Q: What is the target?

A: It is an acylneuraminate cytidylyltransferase family protein from Bacteroidota, or possibly one domain of it.

Q: Its sequence is: MKILAVIPARGGSKGIPRKNIKMLGSKPLIAYSIDVALESQLFDDIIVSTEDDEIAAVASEYGAKVPFLRRKELANDTAPTIDVLVDLLQNEMIARESYDAICLLQCTTPFRDLKEVSKAVEQFKNSNADSLVSVRKVPDHFNPHWTFERNIQGNLKIATGDKHLITRRQELPEAFYRDGSVYLTKVSVILEQKSLFGQSIAYVENKFELEVNLDTMKDWKVAENMLVQ

The starting nanobody is: QVQLQESGGGLVQAGGSLRLSCAASGSILRINKMGWYRQAPGKQRELVAAIWSDGYTNYANSVKGRFTISRDNAANTVYLQMNSLKPEDTAVYYCNVIAFIAPRSVENYWGQGTQVTVSS

Modelled complex:
Amino acid sequence: MKILAVIPARGGSKGIPRKNIKMLGSKPLIAYSIDVALESQLFDDIIVSTEDDEIAAVASEYGAKVPFLRRKELANDTAPTIDVLVDLLQNEMIARESYDAICLLQCTTPFRDLKEVSKAVEQFKNSNADSLVSVRKVPDHFNPHWTFERNIQGNLKIATGDKHLITRRQELPEAFYRDGSVYLTKVSVILEQKSLFGQSIAYVENKFELEVNLDTMKDWKVAENMLVQ
Amino acid sequence: QVQLQESGGGLVQAGGSLRLSCAASGSILRINKMGWYRQAPGKQRELVAAIWSDGYTNYANSVKGRFTISRDNAANTVYLQMNSLKPEDTAVYYCNVIAFIAPRSVENYWGQGTQVTVSS
């Protein structure tokens, strides 16, 4: 199976200016995703998708390729990730390589364990699923069967749409959330279904103790404190 | 434990040529990428050219057609042939290497830099 690692990194971040090349400890944020992709030795190539010349230069400095820049209309606040991936895969330089799958490695989840990434790729190869996503368990208190949504009338309804709450903890179905660490998707699913997930979604439960998603300067300070430890 | 030895800089008249070289030595398992960056006074360091172990190359737009990067894999050495030099090419040129020093350990190394001065 021929897998392309893709690291999206646009230049226009609002919560943390120039987030993707801002120094986190001894290296820029983007380098964390590049380093794990290189060190895992699981990918046939590693590409950064950016419209920004400075980000492209930093990506190259850390060993990722930027064979072409992303179109600027796909680098705004509203461009969906799926559109970025479709455009990348339709580029002749990428299409001729005949990749079977993409591994999406977002810059905003910099702390990955090599063993967990390896498990994700191995599970994806062994599954017949359209995609694989890294997940973590939803704590019981936040299980969808124990949460509510506000309805049109301004009152609460059970979030799952069930008529009755599940009353016993041992009866709660396990629930999971995406942690942003790893997405694996067949190229055919991306191009034919315009979907990162498709119809069948395999998973790996990420056991790595360091979890951060960098959206705000508060998150950034949490990440810096994790490096000290 | 990796050392980079740069050479080939100097003073040259506009329109002239220089060839930079950088040899990597030490405990290297394999080299992923070698490249050249430059920094002019008061400016940020910028990519000039880079070459990967599979032969893929990347050039800054300002040097395309004038500069050529190449590597000697046996000597762990990268070269930058700089032709048709312009005064705006004046900078300190830094060698950069991404190398595996162990099977799952990659490191980023920088040379000390070599001065290139292009007179008008």

Where do they meet?

A: The site spans target Ile34 to Gln41 and Ser60 to Pro67, helices and loops offering exposed backbone, hydrophobic patches and scattered charges. Numbering is sequential along each chain, with no antibody scheme. All structures and shifts in binding are computed predictions, unconfirmed by experiment.

Q: What does the nanobody replacement Y56D do?

A: Tyr56 in CDR2 rests against target Lys65 and Pro67 and hydrogen-bonds to the Val66 backbone. Predicted affinity falls sharply. No reliable pose emerges, perhaps because aspartate cannot cover the surface the ring does.

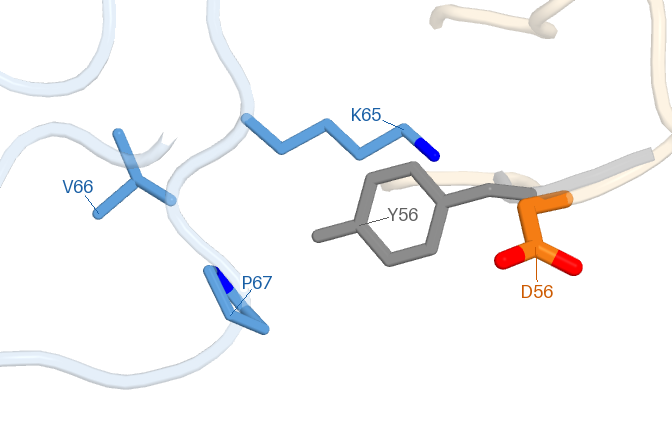
Y56D is overlaid on the earlier pose near target Lys65 and Pro67, with the old side chain gray, the new orange and target residues blue. These views use one predicted model apiece and draw its polar contacts as dashes; some don't hold up in repeat predictions, and the text doesn't count them.

Q: And W52S?

A: Trp52, also in CDR2, covers target Ser60 and Gly63 to Lys65, bonding to the Gly63 backbone. Serine is predicted to diminish binding greatly. The nanobody has no convincing placement, suggesting that the broad indole anchors it.

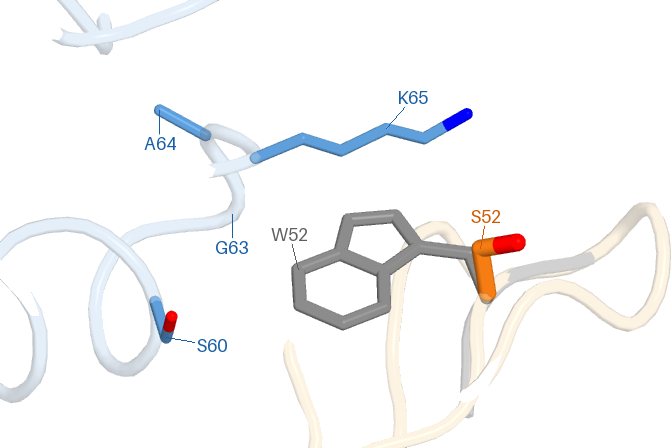
W52S is overlaid on the earlier pose beside target Ser60, Gly63, Ala64 and Lys65.

Q: What about F100W?

A: Phe100 in CDR3 touches target Leu38. Predicted affinity rises, making this the best design so far. Tryptophan keeps that contact, bonds to the Leu38 backbone and reaches target Gln41, so its larger ring and NH donor probably suit the spot.

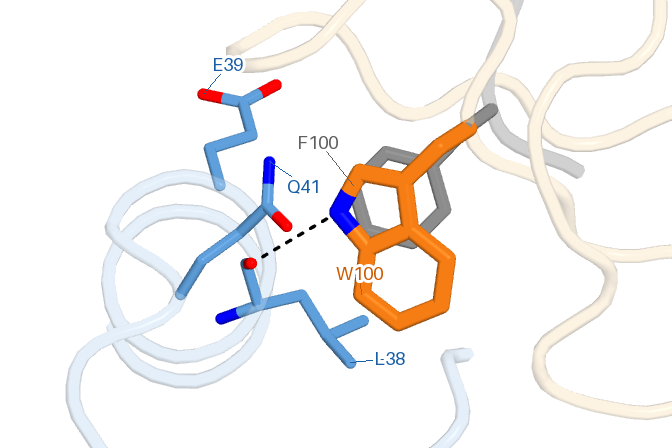
F100W is shown with target Leu38, Glu39 and Gln41.

Q: How does R30L+Y56N+R104N+N108S fare?

A: Arg30 bonds to target Gln41, Tyr56 covers Lys65 and Pro67, Arg104 meets Leu114 and Ser118, and Asn108 bonds to the Glu61 backbone. Predicted affinity falls steeply, with no dependable pose. Losing the Tyr56 ring may contribute, but this step cannot separate the causes.

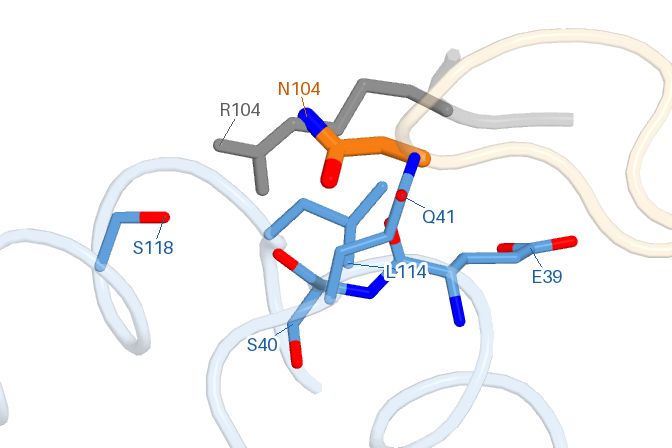
R104N is overlaid on the earlier pose near target Leu114 and Ser118.

Q: What happens with N32H?

A: Asn32 in CDR1 only grazes target Leu38 and Gly63. The replacement is predicted to boost binding greatly and is carried forward. Histidine presses against both and bonds to the Gly63 backbone. Filling that gap apparently outweighs two hydrogen bonds lost elsewhere, perhaps helped by one regained between nanobody Val106 and target Glu39.

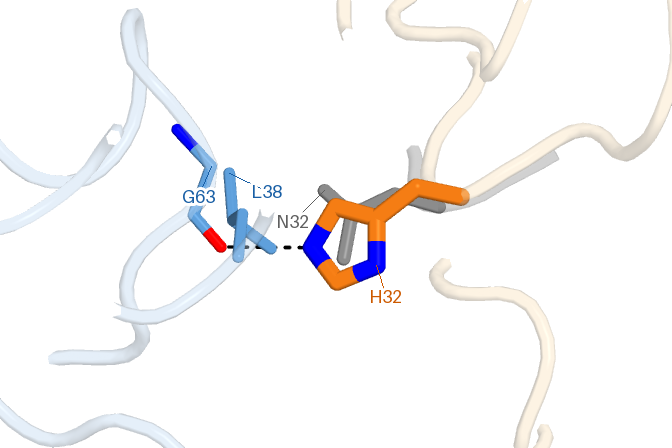
N32H is shown with target Leu38 and Gly63.

Q: And W52E+R104T+S105H+N108Y?

A: Trp52 lies on target Gly63 and Lys65, Arg104 touches Leu114, Ser105 skims Glu39, and Asn108 bonds to the Glu61 backbone. A large fall in predicted affinity follows, and the pose is uncertain. Removing Trp52 is a plausible cause, given W52S.

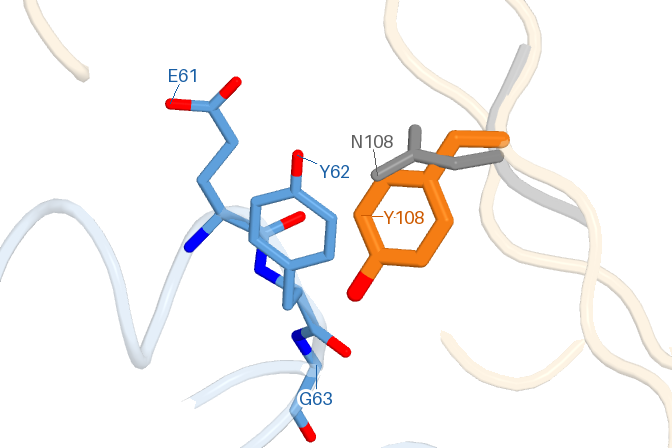
N108Y is overlaid on the earlier pose beside target Glu61, Tyr62 and Gly63.

Q: What does H32Y+N96Y+R104Y+N108R do?

A: His32 sits against target Leu38 and Gly63, Asn96 grazes Glu61, Arg104 touches Leu114, and Asn108 bonds to the Glu61 backbone. Predicted affinity rises, and all four join the best design so far.

Tyr32 preserves the histidine's contacts, Tyr96 leans on target Glu61 and bonds to its backbone, and Tyr104 makes only glancing contacts. Arg108 forms a salt bridge with target Asp35 and lies along Tyr62, bonding to its backbone. Positions 96 and 108 are the likeliest contributors, though neither is isolated here.

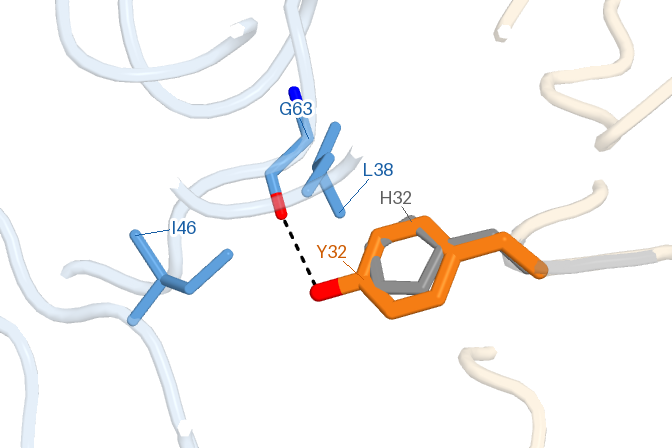
H32Y is shown with target Leu38, Ile46 and Gly63.

Q: What about Y96N+Y104R+S105K+R108D?

A: Tyr96 holds target Glu61, Tyr104 and Ser105 brush the Glu39 area, and Arg108 engages Asp35 and Tyr62. This step is predicted to diminish binding substantially. Arg104 reaches target Leu114 and Ser118, but Asn96 and Lys105 hardly touch anything and Asp108 has no stable partner. Putting an acid where arginine paired with target Asp35 is probably costly.

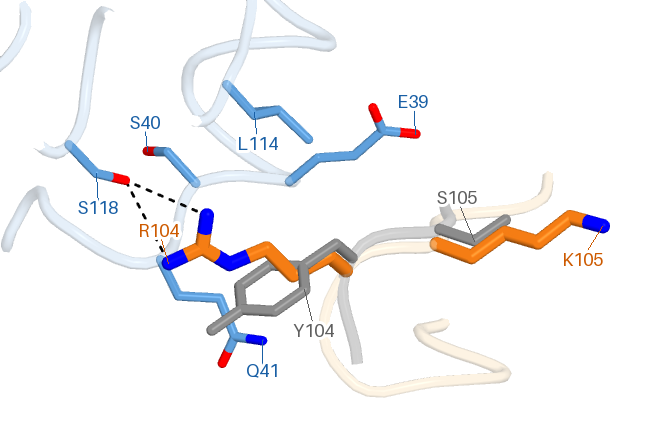
Y104R+S105K is shown with target Glu39, Leu114 and Ser118.

Q: And Y32L+I98S+S105Y+R108V?

A: Tyr32 covers target Leu38 and Gly63, Ile98 touches Tyr62, Ser105 skims Glu39, and Arg108 holds Asp35 and Tyr62. Predicted affinity falls. The nanobody adopts a different pose, with Leu32 on target Leu69, Ser98 and Val108 on Asp53, and Tyr105 around Gly63. Smaller side chains may no longer support the earlier arrangement.

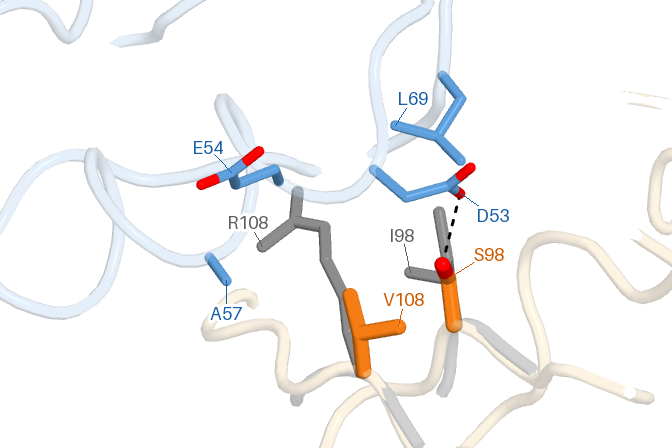
R108V+I98S is shown near target Asp53 and Leu69, with the old binder overlaid on the new pose.

Q: How does K33L+W52E+P103T+V106N fare?

A: Lys33 bonds to the target's Ser60 backbone, Trp52 engages Gly63 and Lys65, the Pro103 backbone bonds to Gln41, and Val106 meets Leu38 and Glu39. Predicted affinity falls markedly. Glu52 forms a salt bridge with target Lys65, but Leu33 and Thr103 make scant contact and Asn106 merely rests on Glu39. The charge pair seems unable to repay the lost hydrogen bonds and packing.

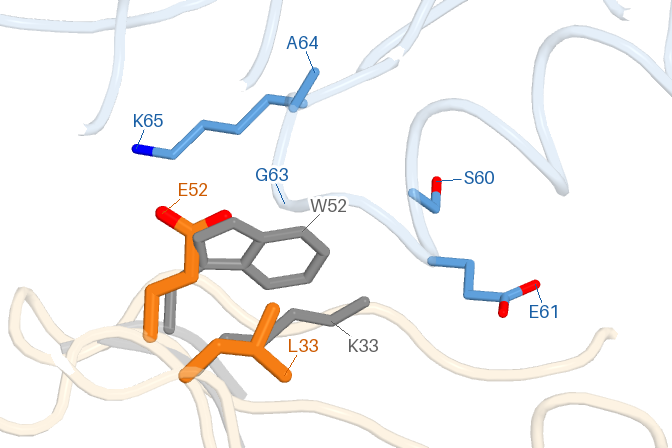
W52E+K33L is shown with target Ser60, Gly63 and Lys65.

Q: What does Y56D do in the present background?

A: Tyr56 still lies against target Lys65 and Pro67. The replacement is again predicted to diminish binding, though less severely. Asp56 pairs with target Lys65 but also sits near target Asp45, so repulsion may add to the loss of the ring.

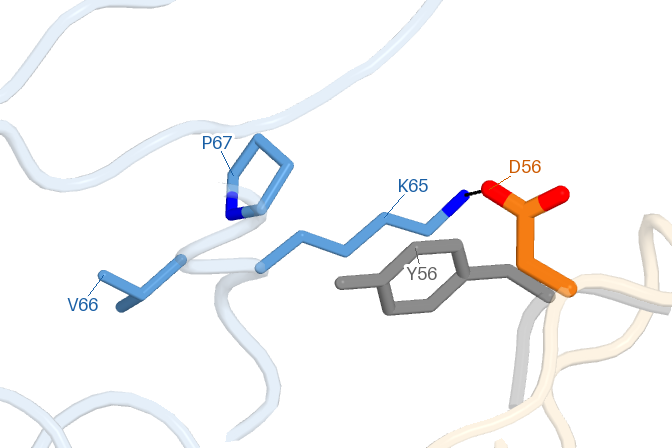
Y56D is shown with target Lys65, Val66 and Pro67.

Q: And R108N alone?

A: Arg108 pairs with target Asp35 and holds Tyr62 through packing and a backbone bond. With asparagine, predicted affinity falls sharply. Only a faint contact with Tyr62 remains, suggesting that this design depends on arginine's reach and charge.

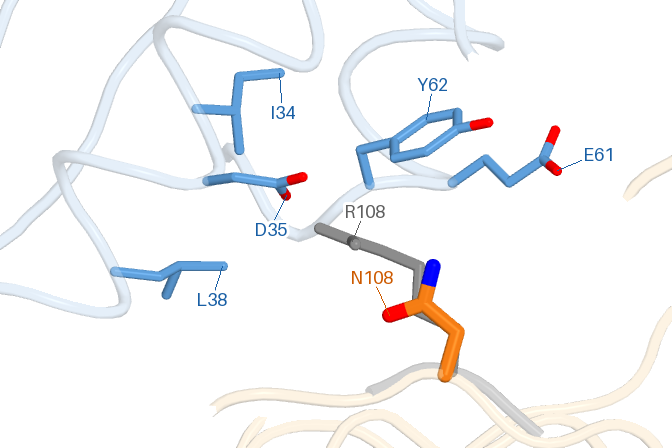
R108N is shown with target Asp35, Glu61 and Tyr62.

Q: What happens with R30Q+Y56S+W100Y+R108K?

A: Arg30 bonds to target Gln41, Tyr56 covers Lys65 and Pro67, Trp100 meets Leu38 and Gln41, and Arg108 holds Asp35 and Tyr62. Together the replacements are predicted to diminish binding greatly, leaving no trustworthy pose. Loss of Tyr56 is again a suspect, so whether lysine can serve at 108 stays open.

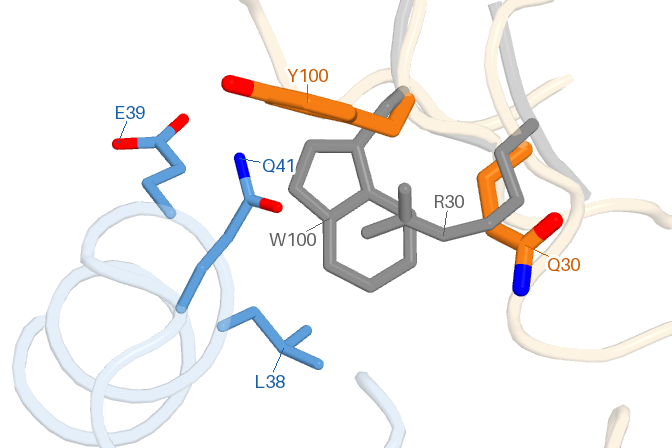
W100Y+R30Q is overlaid on the earlier pose near target Leu38, Glu39 and Gln41.

Q: What about Y96N+W100Y+A102G+V106A?

A: Tyr96 holds target Glu61, Trp100 covers Leu38 and Gln41, Ala102 has no lasting contact, and Val106 meets Leu38 and Glu39. Predicted affinity is essentially unchanged, so the step is not kept.

Tyr100 covers the same target residues and bonds to the Leu38 backbone, Ala106 retains a backbone bond to Glu39, and Asn96 and Gly102 touch only lightly. Nanobody Trp110 settles against target Glu61, possibly compensating for the loss of Tyr96.

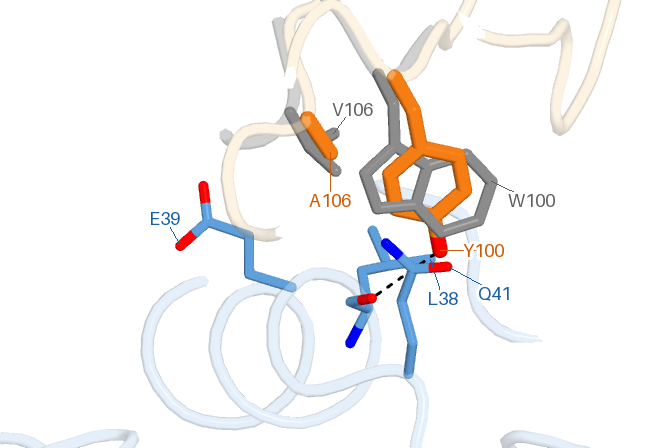
W100Y+V106A is shown with target Leu38, Glu39 and Gln41.

Q: And R30S+Y32I+Y104H+S105R?

A: Arg30 bonds to target Gln41, Tyr32 covers Leu38 and Gly63, and Tyr104 and Ser105 brush the Glu39 area. Predicted affinity holds about level, and the best design so far stands.

Ser30 loses contact, Ile32 keeps only target Leu38, and Arg105 skims Glu39. His104 bonds to target Gln41 and the Glu39 backbone, which may offset those losses.

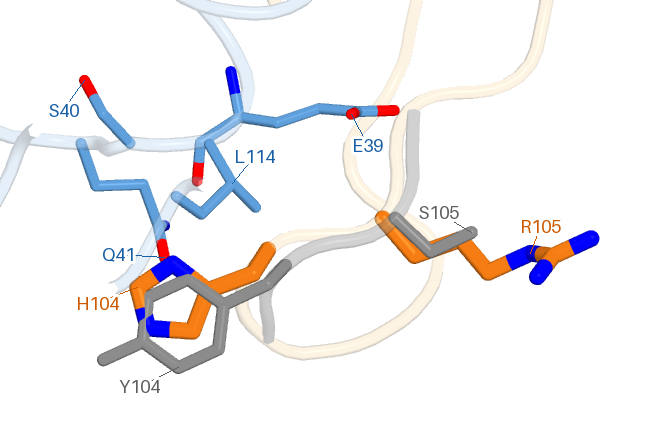
Y104H+S105R is shown with target Glu39, Ser40, Gln41 and Leu114.

Q: Which design is best overall?

A: The one carrying N32Y+N96Y+F100W+R104Y+N108R, which has a confidently modelled interface and predicted affinity far above the start.

Its sequence is: QVQLQESGGGLVQAGGSLRLSCAASGSILRIYKMGWYRQAPGKQRELVAAIWSDGYTNYANSVKGRFTISRDNAANTVYLQMNSLKPEDTAVYYCYVIAWIAPYSVERYWGQGTQVTVSS

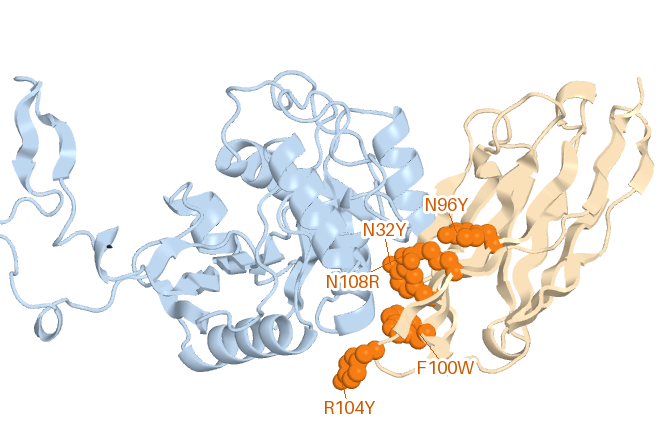
The final complex shows the target in pale blue and the nanobody in pale orange, with side chains that differ from the start as orange spheres.

Q: What does this target want from a binder?

A: The predictions favor aromatic side chains that combine packing with hydrogen bonds to exposed backbone. Nanobody Trp52 and Tyr56 cover the target's Gly63 to Pro67 loop, while histidine or tyrosine at 32 and tryptophan at 100 meet target Leu38. They also favor a long, positive arginine at 108, reaching target Asp35 and Tyr62.

Nanobody positions 30, 96, 104, 105 and 106 look more flexible, and Ile32 and Tyr100 are tolerated, though only combined replacements show this. The predictions argue against shortening Arg108 or trading the rings at 52 and 56 for small or acidic residues, even when a salt bridge to target Lys65 results.